# A Minibinder on the Surface of a Response Regulator

The surface this binder covers belongs to a response regulator transcription factor from Sphingomonas. It comprises the face of a helix, an acidic cluster near that helix's start, and neighboring loops that lead into another helix.

Target sequence: MMRTAPGDPTPVGGLVAIVDDEQLVRSATSSLLRSLGFECRMFDSAEALLAQDLCSFACVLSDIQMPGMSGVGLAQRIVERSDHPPVVLMSAYPNEQALDLRDRRVIAALLDKPVDSDLLHLTIADAVRNARTSAG

The starting design is a helical minibinder of 93 residues: SVEEYRRKAEKLYNRILREFREAQRERRAGRRERKKQLEKLIFALFTQVKAFRREFGDGAALERLARELLRLLRPADRELYERVSRRFRRFLQ

Computed backbone of the complex, before any changes:
């Protein structure tokens, strides 16, 4: 089996769940993640993701402001499950509940929109690595 | 493909223009909600341009769409323009 090539960053494997109620936004976020080397599945609501076997995902990337269940609510529901993936939230506006979840380490990260591509890559890679270490 | 990225960016641009026209026609409360949706779509356009630049190395064609949008927004909604253009600077570099 071929190892990573010299000079390449450590590969981040796994499937990222993208949660956002707006199709055009999901598509743009997917384009960015794929350009960074991630595989993605898209969900149009928090409820749609929660219906899945969450163990299939290496990481969940969700917007906060959505109709119905917000990204904050989604994160809280995900962390109640056994063997849940790490959650990264994205926000264009300040959100005290999201900051509290970050500070208590309930979510892996809270990113400001529009998200810097290098920061997004690093954030997801660290979240995946930390989750694998904790599970071990 | 280049054509797929261009199509996605054009869909976003046209959707943003539609939402902008509808925000101008709404009562104050409905306008605020549409402005939040509008900002979300504008950031998605920035994201699509960034993904294109990363994938193909040159973003000039799609960057023009983002710059044209900012040009239209500036006289029509100064507050929104200032908020989105402040964050867009990182994407233009």
């Amino acid at each position: 089996m071929m190892r990573t090539a010299p000079g390449d960053p450590t590969p981040v494997g796994g499937l990222v769940a993208i949660v956002d109620d707006e199709q055009l936004v999901r598509s743009a976020t997917s384009s960015l993640l794929r350009s960074l080397g991630f595989e993605c599945r898209m969900f149009d609501s928090a409820e749609a993701l929660l219906a899945q076997d969450l163990c299939s995902f290496a990481c969940v990337l969700s917007d906060i402001q959505m109709p119905g269940m917000s990204g904050v609510g989604l994160a809280q529901r995900i962390v109640e499950r056994s063997d849940h993936p790490p959650v990264v939230l994205m926000s264009a506006y300040p959100n005290e509940q999201a900051l509290d979840l970050r500070d208590r380490r309930v979510i892996a990260a809270l990113l400001d929109k529009p998200v810097d591509s290098d920061l997004l890559h690093l954030t997801i890679a660290d979240a995946v690595r930390n989750a694998r270490t904790s599970a071990g | 493909s280049v054509e797929e990225y261009r199509r996605k960016a054009e869909k976003l641009y046209n959707r943003i223009l539609r939402e902008f026209r509808e925000a101008q026609r709404e009562r104050r409360a409905g306008r605020r909600e549409r402005k939040k949706q509008l900002e979300k779509l504008i950031f998605a356009l920035f994201t699509q341009v960034k993904a294109f630049r990363r994938e193909f190395g040159d973003g000039a064609a799609l960057e023009r769409l983002a710059r044209e949008l900012l040009r239209l927004l500036r006289p029509a909604d100064r507050e929104l323009y200032e908020r989105v253009s402040r964050r867009f600077r990182r994407f233009l570099q």

All structures and binding outcomes here are computed predictions rather than laboratory measurements. Each mutant is made from, and compared with, the best design so far, called the incumbent.

## Asparagine in place of Gln48

Asparagine in place of the binder's Gln48 seems, by prediction, to diminish affinity severely. From the second helix, glutamine rests against target Ala28 and hydrogen-bonds to Ser31. The mutant yields no reliable model of the complex, but asparagine, one methylene shorter, may be unable to span that gap.

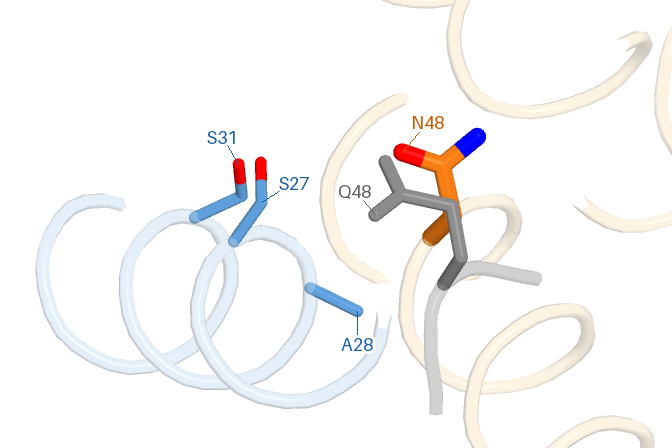
Asparagine in place of Gln48 near target Ser27, Ala28 and Ser31, with the old side chain gray, the new one orange and target residues blue. Dashes in these pictures mark polar contacts in a single prediction; the text goes by what most predictions agree on, which may be fewer bonds.

## Glutamine in place of Lys50

If we introduce glutamine in place of Lys50, we see tighter predicted binding. Lysine simply lies against target Ser117. Glutamine keeps that contact, touches Asp116 and hydrogen-bonds to the backbone of Val115 and Ser117, while binder Phe91 gains contact with Val115. An amide can both donate and accept hydrogen bonds, which plausibly suits this exposed backbone. The mutant becomes the incumbent.

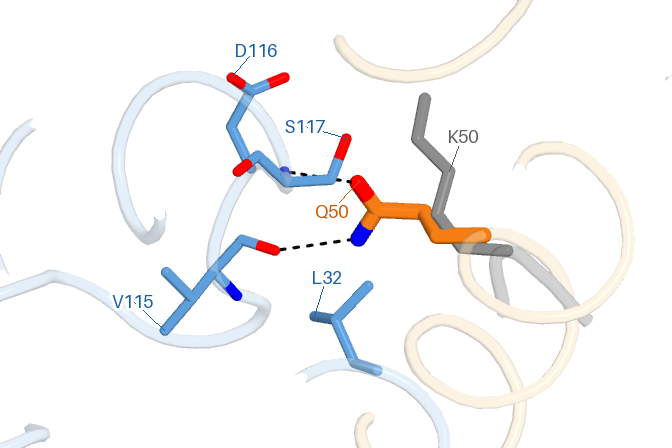
Glutamine in place of Lys50, with target Leu32, Val115, Asp116 and Ser117.

## Lysine in place of Gln37

With lysine in place of Gln37, the binder is expected to hold the target about as tightly as the incumbent does. A hydrogen bond to target Glu22 becomes a salt bridge, perhaps an even trade because charged groups pay more to shed water. Gln37 stays.

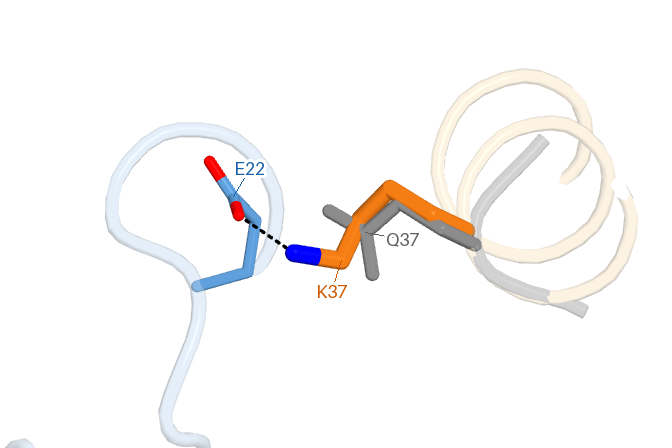
Lysine in place of Gln37, with target Glu22.

## Glutamate in place of Gln48

The computed affinity of the mutant with glutamate in place of Gln48 comes out about even with the incumbent's. Glutamate matches glutamine in length and preserves both the contact with target Ala28 and the hydrogen bond to Ser31. Set beside asparagine, this suggests that reach matters more here than charge. The incumbent stands.

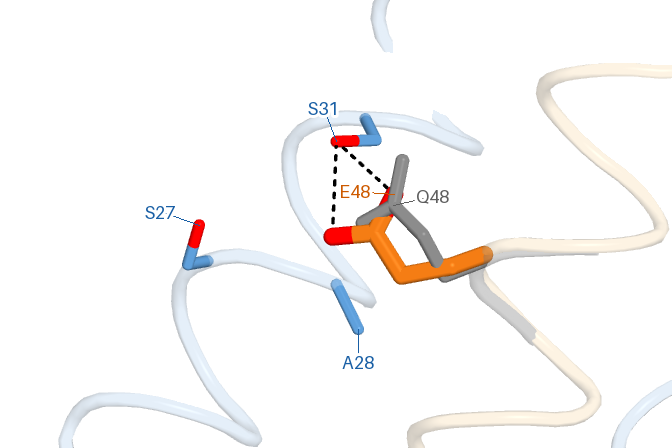
Glutamate in place of Gln48, with target Ser27, Ala28 and Ser31.

## Leucine in place of Ala44

Leucine takes the place of Ala44, and predicted affinity falls steeply. Alanine's methyl group fits against target Val25, where the binder's second helix meets the target's helix. No dependable bound arrangement emerges with leucine, whose bulk probably holds the helices apart. Ala44 is retained.

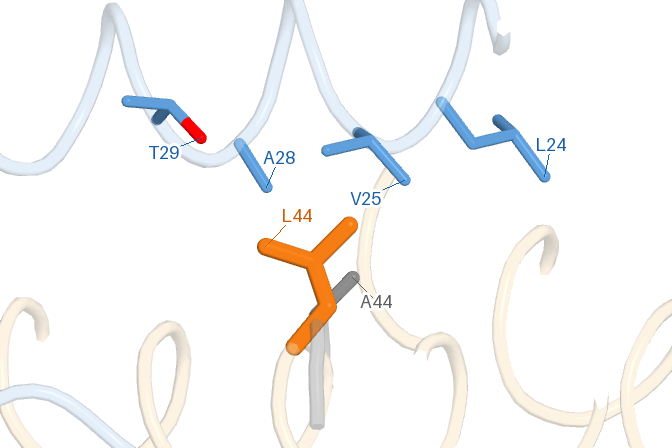
Leucine in place of Ala44, with target Leu24, Val25, Ala28 and Thr29.

## Glutamine in place of Leu12

Introduce glutamine in place of Leu12 and the result is a large decline in modelled binding. Both side chains reach from the first helix to target Leu24, and binder Lys40 even gains a hydrogen bond to the backbone of target Gln65. The contacts alone do not explain the loss, though a polar amide is probably a poor substitute in a leucine-to-leucine pairing. Leu12 stays.

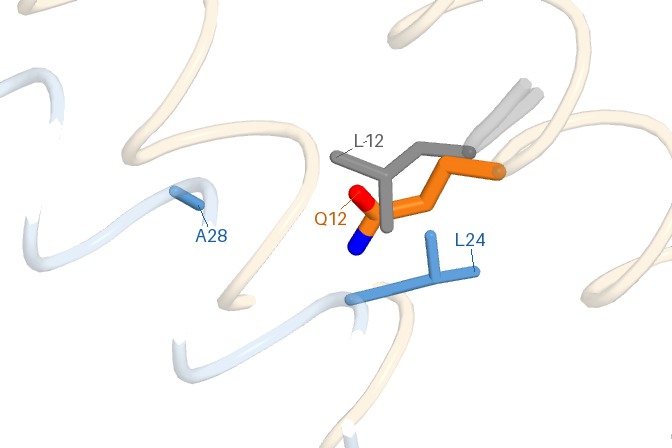
Glutamine in place of Leu12, with target Leu24 and Ala28.

## Asparagine in place of Lys11

Asparagine in place of Lys11 appears to leave predicted affinity intact. Either residue only grazes target Leu24, so length and charge probably count for little at this edge of the first helix. The mutation is not carried forward.

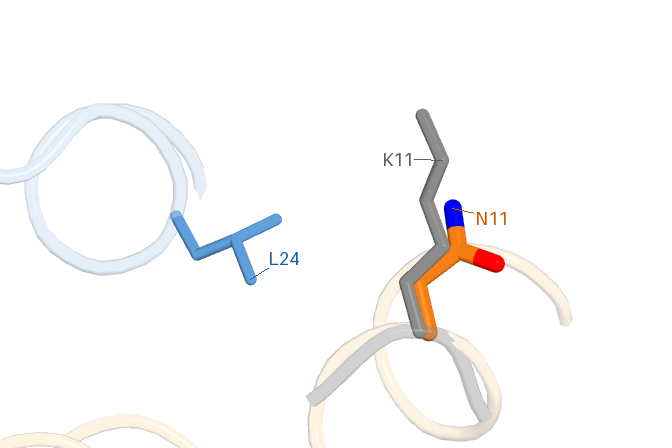
Asparagine in place of Lys11, with target Leu24.

## Arginine in place of Glu55

If we put arginine in place of Glu55, modelled binding stays about steady. Both residues merely brush target Ser35, which may be why reversing the charge is tolerated. Binder Arg54 loses its hydrogen bond to the Ser35 backbone, and Phe91 its contacts with target Val115 and Asp116, at no evident cost. The incumbent is unchanged.

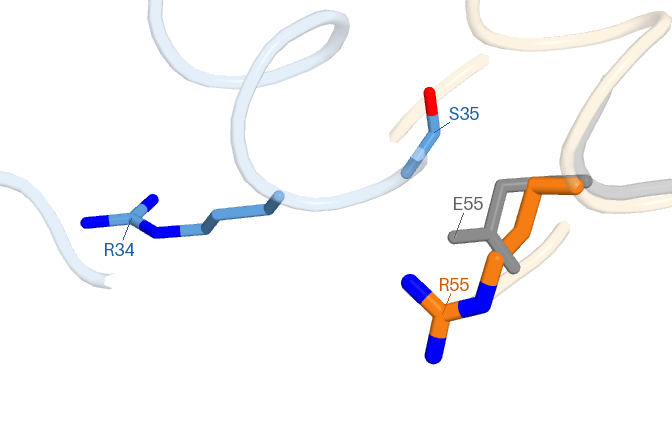
Arginine in place of Glu55, with target Arg34 and Ser35.

## Phenylalanine in place of Arg87

Given phenylalanine in place of Arg87, the binder is predicted to bind about as tightly as the incumbent. From the fourth helix, arginine hydrogen-bonds to the backbone of target Lys113 and leans on Pro114. Phenylalanine keeps only the proline contact, where stacking of the rings may offset the lost bond. Arg87 stays.

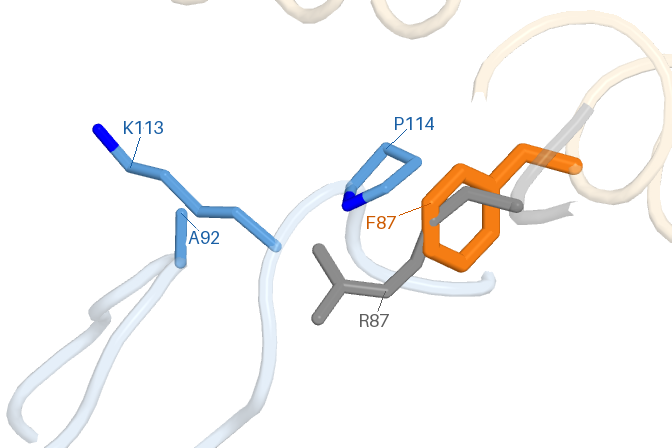
Phenylalanine in place of Arg87, with target Ala92, Lys113 and Pro114.

## Glutamate in place of Arg54

With glutamate in place of Arg54, computed affinity comes out roughly level with the incumbent's. Arginine touches target Ser35 and Leu36 and hydrogen-bonds to the Ser35 backbone. Glutamate keeps the Leu36 contact and bonds to Ser117 instead, but approaches the similarly charged Asp118. Gains and losses may cancel, and Arg54 is kept.

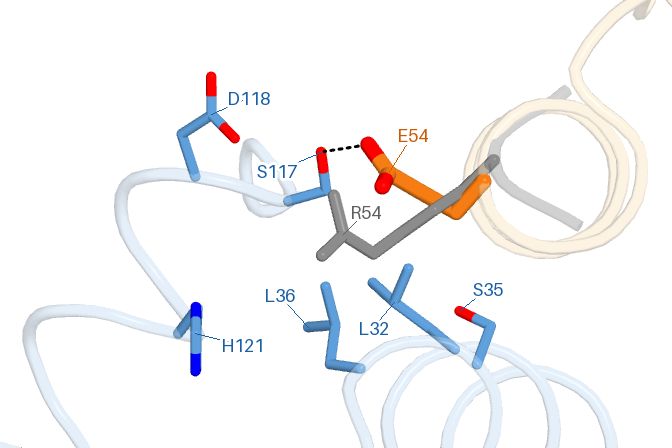
Glutamate in place of Arg54, with target Leu32, Ser35, Leu36, Ser117, Asp118 and His121.

## Methionine in place of Phe46

When methionine takes the place of Phe46, predicted affinity holds about steady. Both side chains lie against target Pro114, suggesting that a flexible nonpolar chain can stand in for the aromatic ring. The incumbent keeps Phe46.

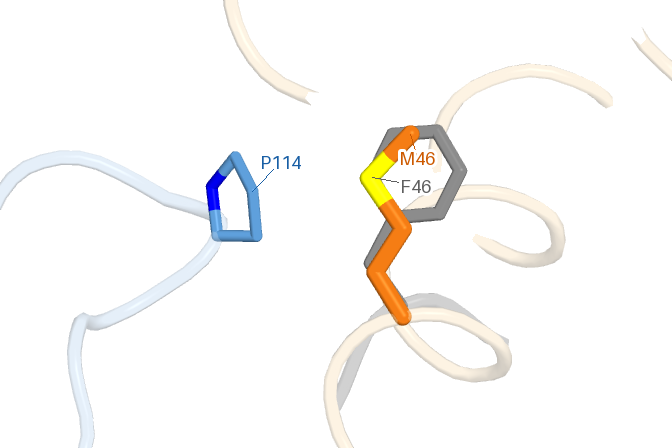
Methionine in place of Phe46, with target Pro114.

## Methionine in place of Phe43

Introduce methionine in place of Phe43 and predicted binding declines. Phenylalanine spreads across target Ala92, Lys113 and Pro114, whereas methionine reaches only the proline. A broad, flat ring seems better able to bridge these loops, and Phe43 stays.

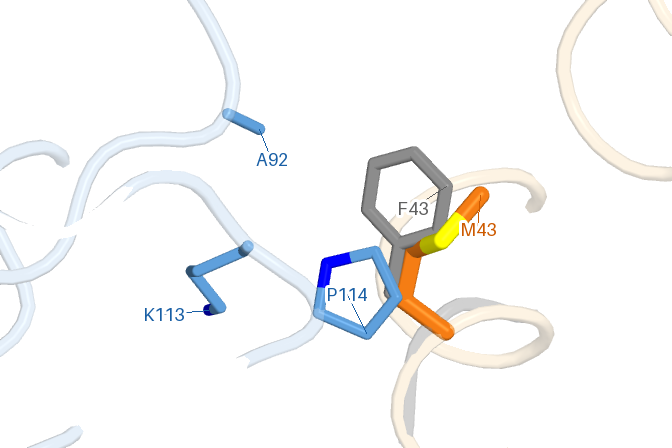
Methionine in place of Phe43, with target Ala92, Lys113 and Pro114.

## Arginine in place of Phe46

Arginine in place of Phe46 seems to diminish computed affinity sharply. It still touches target Pro114, but binder Gln50 loses its hydrogen bonds to the backbone of Val115 and Ser117, and Arg54 its bond to Ser35. Since methionine is tolerated, the likely trouble is a charge in a nonpolar setting, which unsettles the neighboring interactions. Phe46 remains.

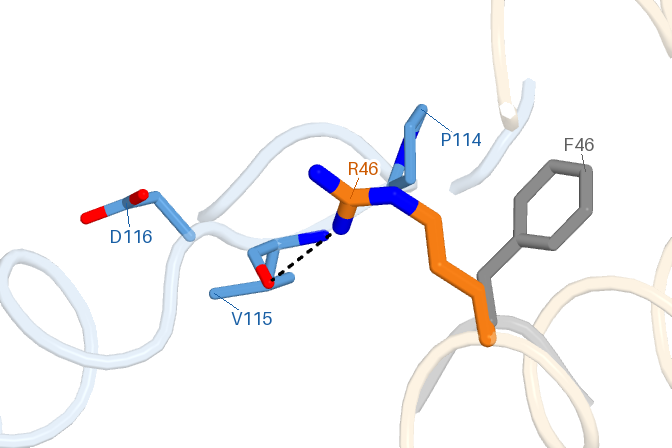
Arginine in place of Phe46, with target Pro114, Val115 and Asp116.

## Serine in place of Phe88

If we introduce serine in place of Phe88, the prediction is tighter binding. Phenylalanine makes no consistent contact with the target, and serine only skims Pro114. Nearby, binder Arg87 gains contact with target Ala92, while Phe91 loses Val115. These shifts do not clearly explain the gain, though removing bulk may let the fourth helix settle differently. This mutant, which also carries Gln50, becomes the incumbent.

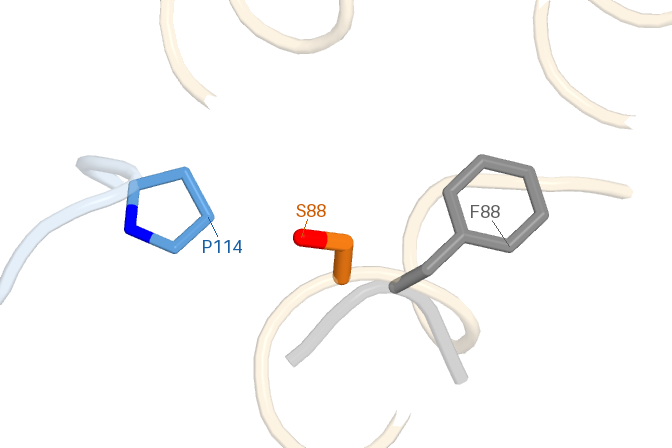
Serine in place of Phe88, with target Pro114.

## Lysine in place of Gln37, alongside Ser88

With lysine in place of Gln37 in this background, the binder is expected to bind about as tightly as the incumbent. Glutamine's hydrogen bond to target Glu22 gives way to a glancing contact, with no salt bridge this time. The similar outcome in both backgrounds suggests that little depends on this pairing. Gln37 stays.

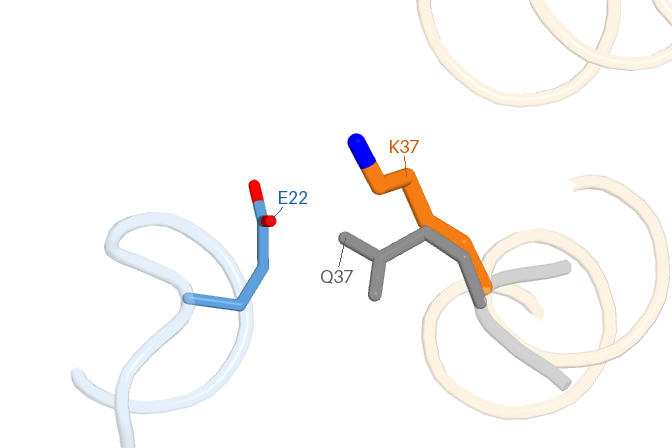
Lysine in place of Gln37, with target Glu22.

## Valine in place of Gln50

The predicted affinity of the mutant with valine in place of Gln50 comes out behind the incumbent's. Valine's short, nonpolar side chain cannot make glutamine's hydrogen bonds to the backbone of target Val115 and Ser117, and it scarcely reaches Leu32 and Ser117. Gains elsewhere, including binder Phe91 against Val115, apparently fail to compensate. Gln50 is kept.

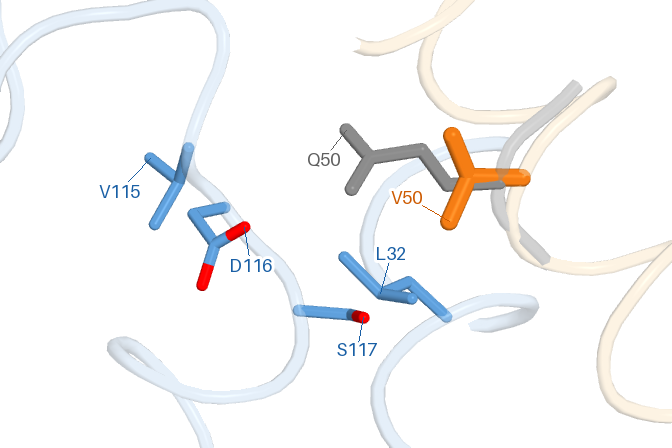
Valine in place of Gln50, with target Leu32, Val115, Asp116 and Ser117.

## What the target asks of a binder

The best design carries glutamine in place of Lys50 and serine in place of Phe88. Its interface is modelled with confidence, and its predicted binding is far better than the starting design's.

Final sequence: SVEEYRRKAEKLYNRILREFREAQRERRAGRRERKKQLEKLIFALFTQVQAFRREFGDGAALERLARELLRLLRPADRELYERVSRRSRRFLQ

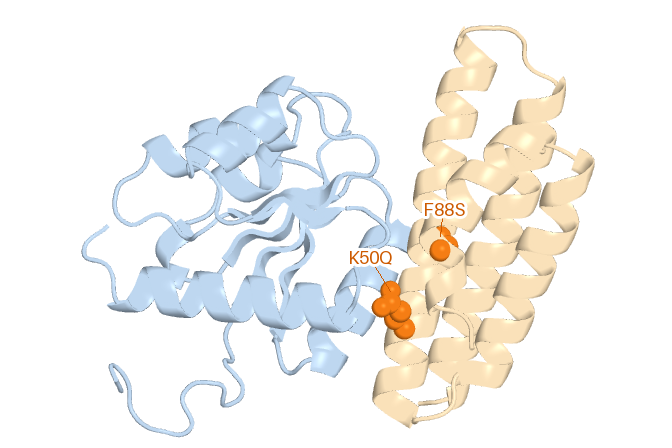
The whole final complex, with the target pale blue, the binder pale orange and the side chains that differ from the start as orange spheres.

The predictions favor a nonpolar core fitted to the target's shape: binder Leu12 against target Leu24, a small residue at position 44 against Val25, a broad ring at 43 across Ala92, Lys113 and Pro114, and phenylalanine or methionine at 46 beside that proline. They also favor polar side chains of sufficient reach, with glutamine or glutamate at 48 for target Ser31 and glutamine at 50 for the backbone of Val115 and Ser117. Serine is preferred to phenylalanine at 88, for uncertain reasons.

Binder Lys40 forms salt bridges with target Asp20, Asp21 and Asp63, and Arg15 with Glu22, although no mutation tests their importance. Binder positions 11, 37, 54, 55 and 87 tolerate the substitutions tried, without predicted gain. The computed results argue most strongly against bulk at 44, a shortened side chain at 48, a polar residue at 12 and positive charge at 46, and less strongly against giving up the ring at 43 or the amide at 50.